# Designing a nanobody against an HTH araC/xylS-type protein

The target is an HTH araC/xylS-type domain-containing protein from Gammaproteobacteria.

Target sequence: MRIAKPHQDELVQKVQKWLELHFHEQFSIEDLAQQFNVTLRTLIRHFNSALNLPPNRYLQAIRIEAAQKRLEETEHSIDVIMQAVGYQDPSSFRRLFRKKTGLTPLEYRRRFSRRL

Starting nanobody, numbered sequentially: QVKLQESGGGLVQPGGSLRLSCASSVPISSFNAMGWYRQAPGKQRELVAGIFSDGGTIYADSVKGRFTISRDDAKNTVFLQMNSLTTEDTAVYYCNAALIRGGRAVRYWGQGTQVTVSS

Folding the sequences together gives this model.
Amino acid sequence: MRIAKPHQDELVQKVQKWLELHFHEQFSIEDLAQQFNVTLRTLIRHFNSALNLPPNRYLQAIRIEAAQKRLEETEHSIDVIMQAVGYQDPSSFRRLFRKKTGLTPLEYRRRFSRRL
Amino acid sequence: QVKLQESGGGLVQPGGSLRLSCASSVPISSFNAMGWYRQAPGKQRELVAGIFSDGGTIYADSVKGRFTISRDDAKNTVFLQMNSLTTEDTAVYYCNAALIRGGRAVRYWGQGTQVTVSS
């Protein structure tokens, strides 16, 4: 296994740490930039350089990962899980989940639930 | 073990073209993003182009319109088509893959391939 070289972008590290605790909350990427006292353009540039992922795609990835985990580990309804990871619109969540995973949330649960 | 292997670098005249390839030892569909960075002597490494699992792309301003990133999931390979090359494009080009796990980015790098643009 080749060892990955870590990035050392201090802004991105701070934002990632905040997102780990708050990804489920409602905010825009513009709000996030303002919270860290940078322009939106600066936040995007730093994320692209450090991670090859703009902030909105990074947030989507961690929310979908969290949804996958809850589908595997709990019996909570799809709507409860959707809200718990920060999505408010069921149609949009189902579409994004399928785009990212190849499966609907229900199909994903049927295949990967650990409670079977 | 994730392993990324670049190929396709070399010496080319200004105005010429090269195509870089990055083969992955694991399905590239498993990554959130793949892309190319470059580093010229005495300069910082910079993002050149990125491609996401859904096919979306990003490009550095300096290469827009000249470079095209693409992916072939069946071959586990990402490509960078570089056209209209100038001496300012001379650098080591590194393949990169990013995976979000536990809310953090895990990043994998190739060893790099030299691109030299010289008349």

Every structure and binding outcome here is a computational prediction, not a measurement.

## 1. G50M and A105Y

Q: Would G50M with A105Y hurt the binder's grip on the target?

A: Yes, predicted binding weakens. In the parent sequence, binder G50 (CDR2) grazes target N52 and A105 (CDR3) rests against target L51. The variant has no reliable pose. Either larger side chain may crowd the interface.

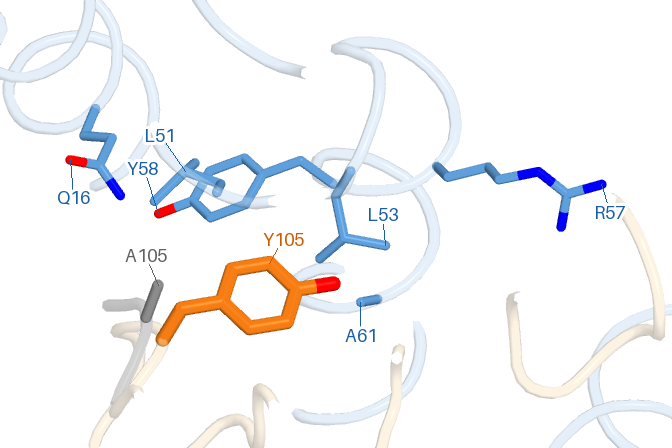
A105Y overlaid on the earlier pose near target L51 and Y58, with the old side chain gray, the new one orange and target residues blue. In every panel, a dashed line is a polar contact in that particular model; the discussion ignores those that don't recur across predictions.

## 2. A33T and G103F

Q: How does the variant with A33T and G103F fare against the parent sequence?

A: It is predicted to fare far better, and both mutations are kept. In CDR1, T33 retains alanine's contacts with target N52 and L53 and adds hydrogen bonds to N52's side chain and backbone. In CDR3, F103 keeps a backbone hydrogen bond to target Y58, loses one to E65, and lays its ring against E20, F23 and I62. Both the polar pairing and the buried ring could help.

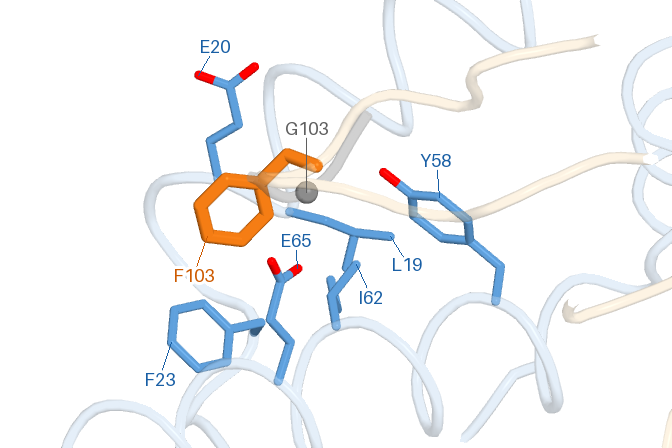
G103F beside target E20, F23, Y58 and I62.

## 3. G50R

Q: Would G50R be expected to raise or lower binding?

A: Lower it sharply. No dependable pose emerges, suggesting that a long, charged arginine cannot fit where glycine sits beside target N52.

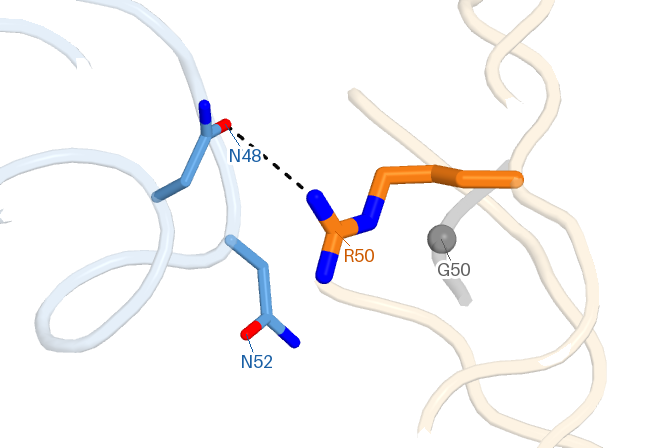
G50R near target N48 and N52.

## 4. A98P

Q: Could A98P weaken the interaction?

A: Yes, the predicted loss is large. This CDR3 position presses more closely on target L51, and binder residues 106 to 108 gain contacts with target A4 and K5. These gains do not explain the result; proline may strain the loop's base.

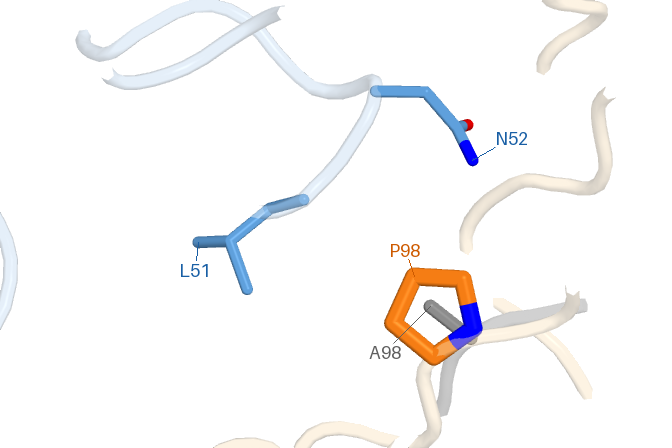
A98P near target L51 and N52.

## 5. F52Y and F103R

Q: If I order F52Y with F103R, should I expect better or worse binding?

A: Far worse, with no trustworthy pose predicted. Binder F52 (CDR2) lay against target L53, P54 and R57, and F103 against target F23 and I62. Adding a hydroxyl or a charge at these largely nonpolar contacts could be costly.

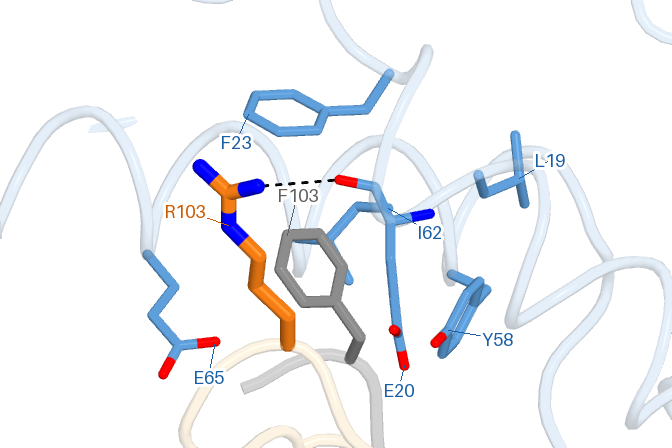
F103R near target E20, F23 and I62.

## 6. G50R and N96S

Q: Would G50R with N96S loosen the binder's grip?

A: Yes, greatly, in a prediction that settles on no pose. Binder G50 and N96 (CDR3) both skirted target N52. G50R did similar damage alone, so serine's effect is unknown.

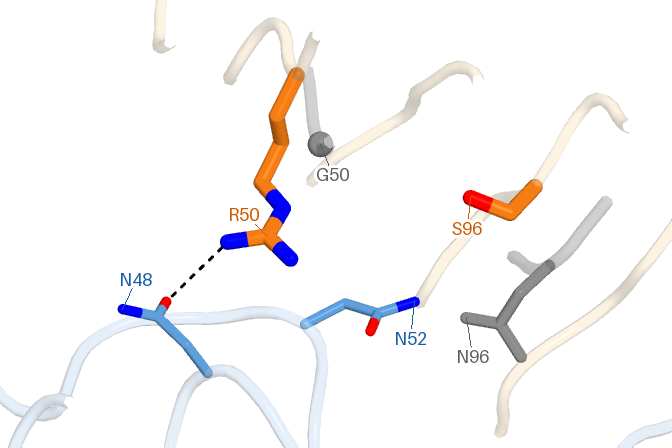
G50R and N96S near target N48 and N52.

## 7. A98V

Q: How does A98V compare with the parent sequence?

A: It fares better in the model and is kept. Valine brushes target N52 as well as L51, while binder R107 gains hydrogen bonds to the backbone of target K5 and P6. Valine favors an extended backbone and, unlike proline, keeps its amide hydrogen, so it may steady CDR3.

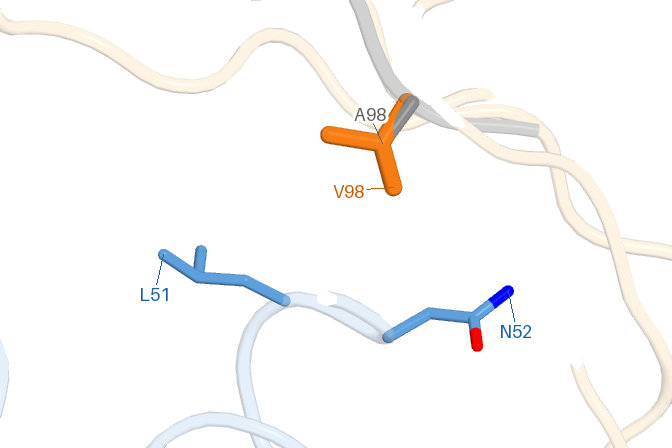
A98V near target L51 and N52.

## 8. G102R and R107L

Q: Should G102R with R107L raise or lower binding?

A: Raise it, the prediction says, and both CDR3 mutations carry forward. R102 keeps glycine's backbone hydrogen bond to target E65, with no salt bridge seen. L107 loses the bond to target P6, but pairs backbone to backbone with K5 and still touches H7. Removing a positive charge near K5 might help, though neither mutation is tested alone.

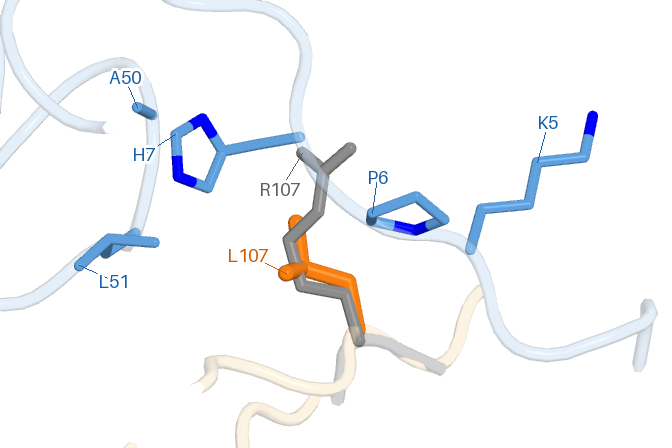
R107L near target K5, P6 and H7.

## 9. R102H and F103V

Q: Could R102H with F103V weaken the interaction?

A: Yes, it likely does. H102 preserves the backbone bond to target E65. V103 still meets target E20, Y58 and I62 but no longer reaches F23, making the lost aromatic contact a plausible cause.

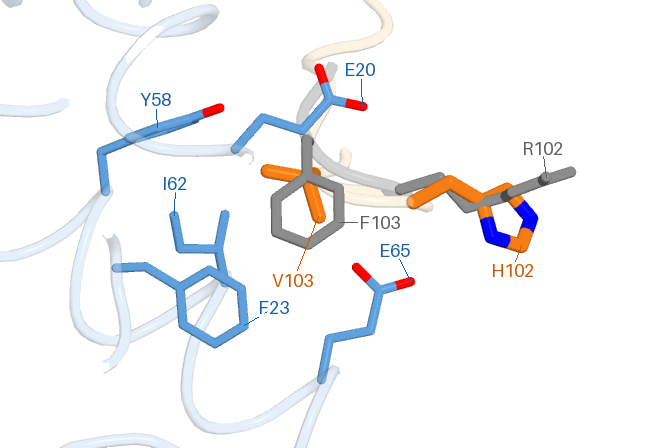
F103V and R102H near target F23, I62 and E65.

## 10. T33I and R102Q

Q: Is T33I with R102Q a better or worse variant to order?

A: Far worse for predicted binding. I33 still contacts target N52 and L53, but without a hydroxyl it forms neither hydrogen bond, and binder M34 loses its backbone bond to N52 too. Q102 retains the bond to target E65, so suspicion falls mainly on T33I.

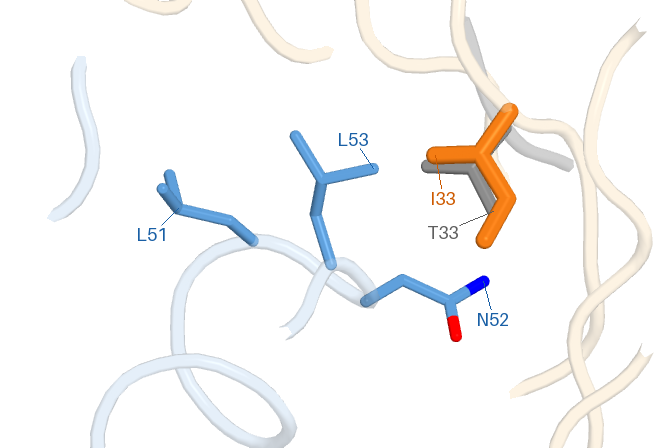
T33I beside target N52 and L53.

## 11. T33A and F103G

Q: Would T33A with F103G hurt the binder's hold?

A: Yes, modelled binding weakens. Restoring these starting residues removes threonine's bonds to target N52 and the ring's contacts with E20, F23 and I62. Regaining a backbone bond to target E65 apparently does not compensate.

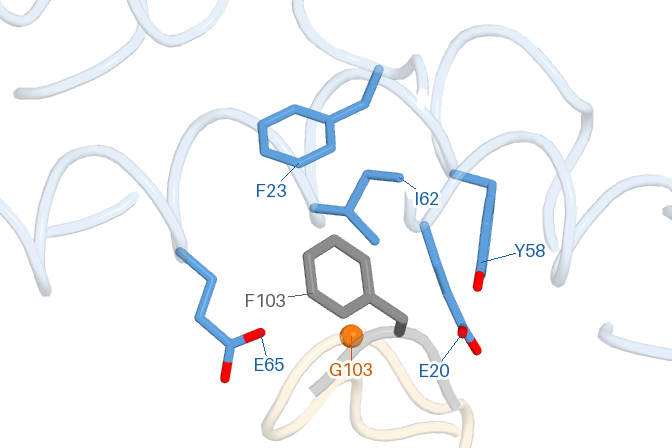
F103G near target F23, I62 and E65.

## 12. R101P

Q: How does R101P fare against the parent sequence?

A: Worse, by prediction. Both residues only graze target E65, so the contacts offer no explanation. Proline may restrict CDR3, or arginine's charge may have helped near the glutamate.

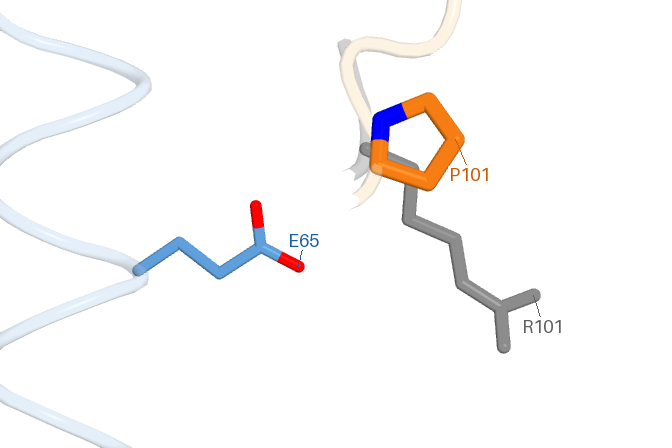
R101P near target E65.

## 13. T33G and L107W

Q: Would T33G with L107W be expected to raise or lower binding?

A: Lower it greatly. G33 loses hold of target N52 and only skims L53. Bulky W107 lies against target A50 and L51 instead of K5 and H7, and binder D54 loses its salt bridge to target K99. Either mutation could be responsible.

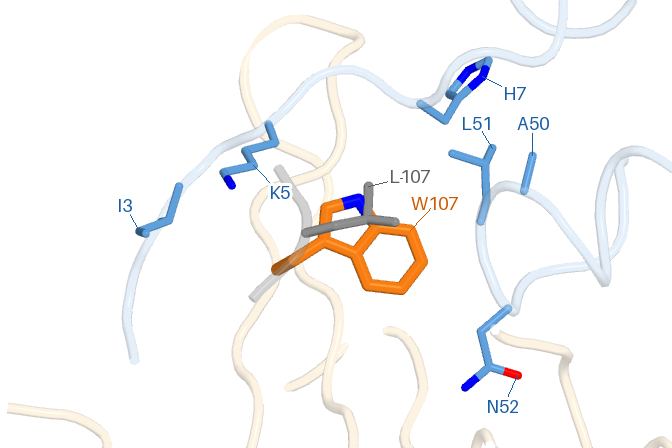
L107W among target K5, H7, A50 and L51.

## 14. Y108F

Q: Could Y108F weaken the interaction?

A: Unlikely; predicted binding stays similar, and the parent sequence is retained. Either ring at this CDR3 position rests on target A4, so the hydroxyl seems dispensable.

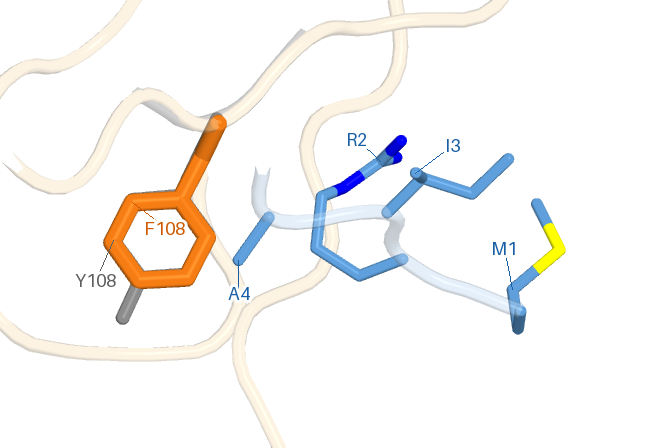
Y108F beside target A4.

## 15. N32Y and T33D

Q: If I order N32Y with T33D, will it bind better or worse?

A: Far worse, according to a prediction that finds no convincing pose. Binder N32 (CDR1) lightly touched target L53 and A61, where tyrosine may be too large. Aspartate puts a charge by target L53 and cannot donate a hydrogen bond as threonine's hydroxyl can.

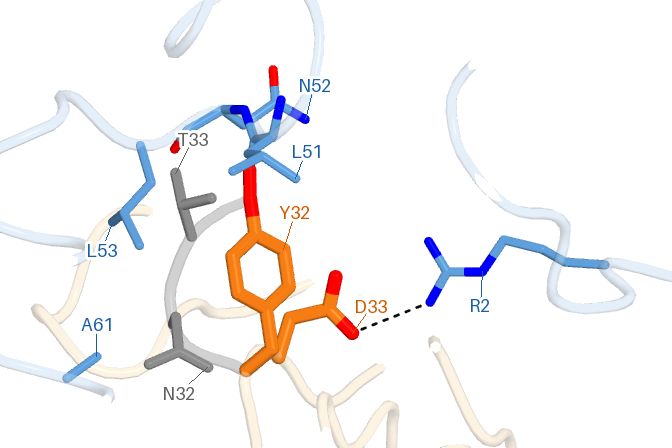
N32Y and T33D near target N52, L53 and A61.

## 16. G50T and Y108F

Q: Would G50T with Y108F hurt the binder's grip?

A: Yes, predicted binding weakens. T50 gains a hydrogen bond to target N52, but binder T33 and M34 each lose one to it, and binder R45 nears the like-charged target R2. F108 still touches target A4 and was neutral alone, which points to G50T. One new bond can displace several existing ones.

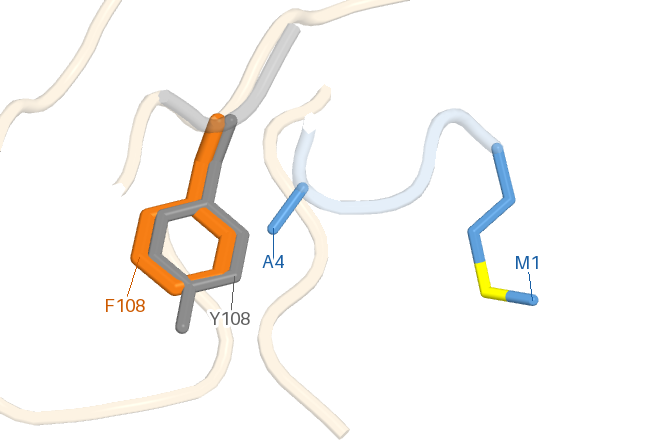
Y108F near target M1 and A4.

## 17. G35V and N96D

Q: How does G35V with N96D compare with the parent sequence?

A: It fares far worse in the model, with no reliable pose. Binder G35 (CDR1) lay at the edge of target N52, and N96 was by now hydrogen-bonded to it. Valine may crowd N52, while aspartate replaces a hydrogen-bond donor with a charge.

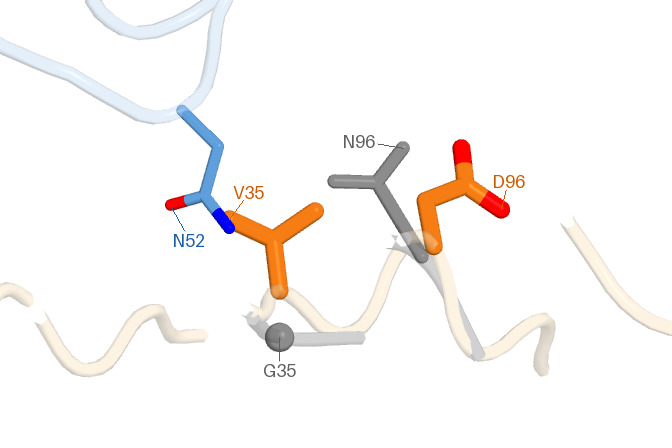
N96D and G35V overlaid on the earlier pose near target N52.

## 18. F103G

Q: Would F103G be expected to raise or lower binding?

A: Lower it, most likely. Glycine keeps the backbone bond to target Y58 and regains that to E65, but gives up the contacts with E20, F23 and I62. This single mutation shows that phenylalanine contributes in its own right.

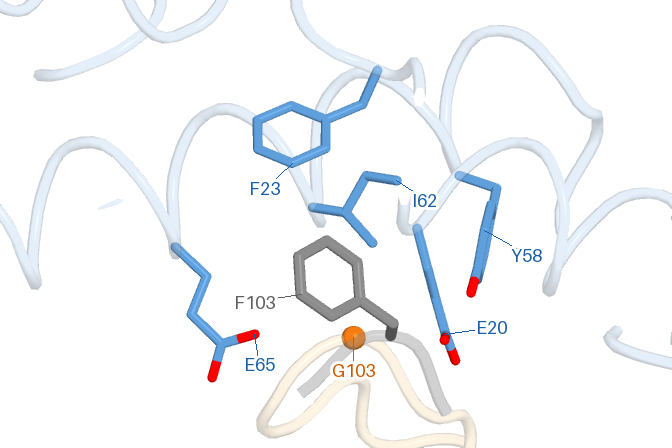
F103G near target E20, F23 and I62.

## What this target wants

The best design is variant 8, carrying A33T, A98V, G102R, G103F and R107L. It has a confidently modelled interface and is predicted to bind far better than the starting nanobody.

Final sequence: QVKLQESGGGLVQPGGSLRLSCASSVPISSFNTMGWYRQAPGKQRELVAGIFSDGGTIYADSVKGRFTISRDDAKNTVFLQMNSLTTEDTAVYYCNAVLIRRFRAVLYWGQGTQVTVSS

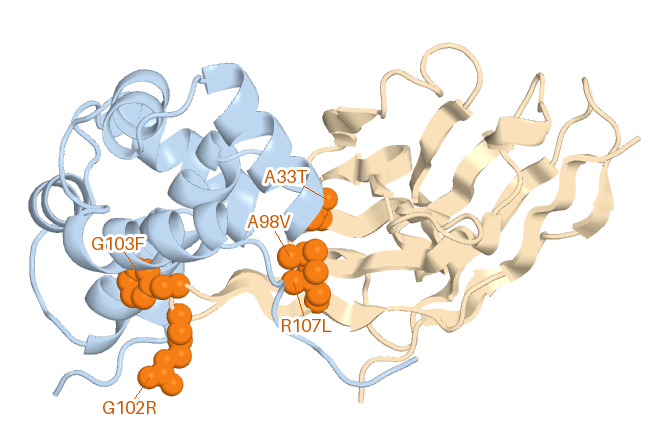
The final complex, with the target pale blue, the binder pale orange and mutated side chains as orange spheres.

The predictions favor a close polar fit around target N52, which hydrogen-bonds with binder T33, Y37, N96 and the M34 backbone. Threonine appears well suited to position 33, although it was never changed alone. Glycine is favored at 50 and, less certainly, at 35.

They also favor an aromatic F103 against target F23 and I62, and valine at 98. Binder F52 and I100 cover target L53, while D54 pairs with target R57 and K99. Binder residues 102, 107 and 109 bond through their backbones to target E65, K5 and R2, and either tyrosine or phenylalanine serves at 108.

The predictions argue against bulk or new charge around target N52, a small or charged residue at binder position 103, and proline at 98 or 101.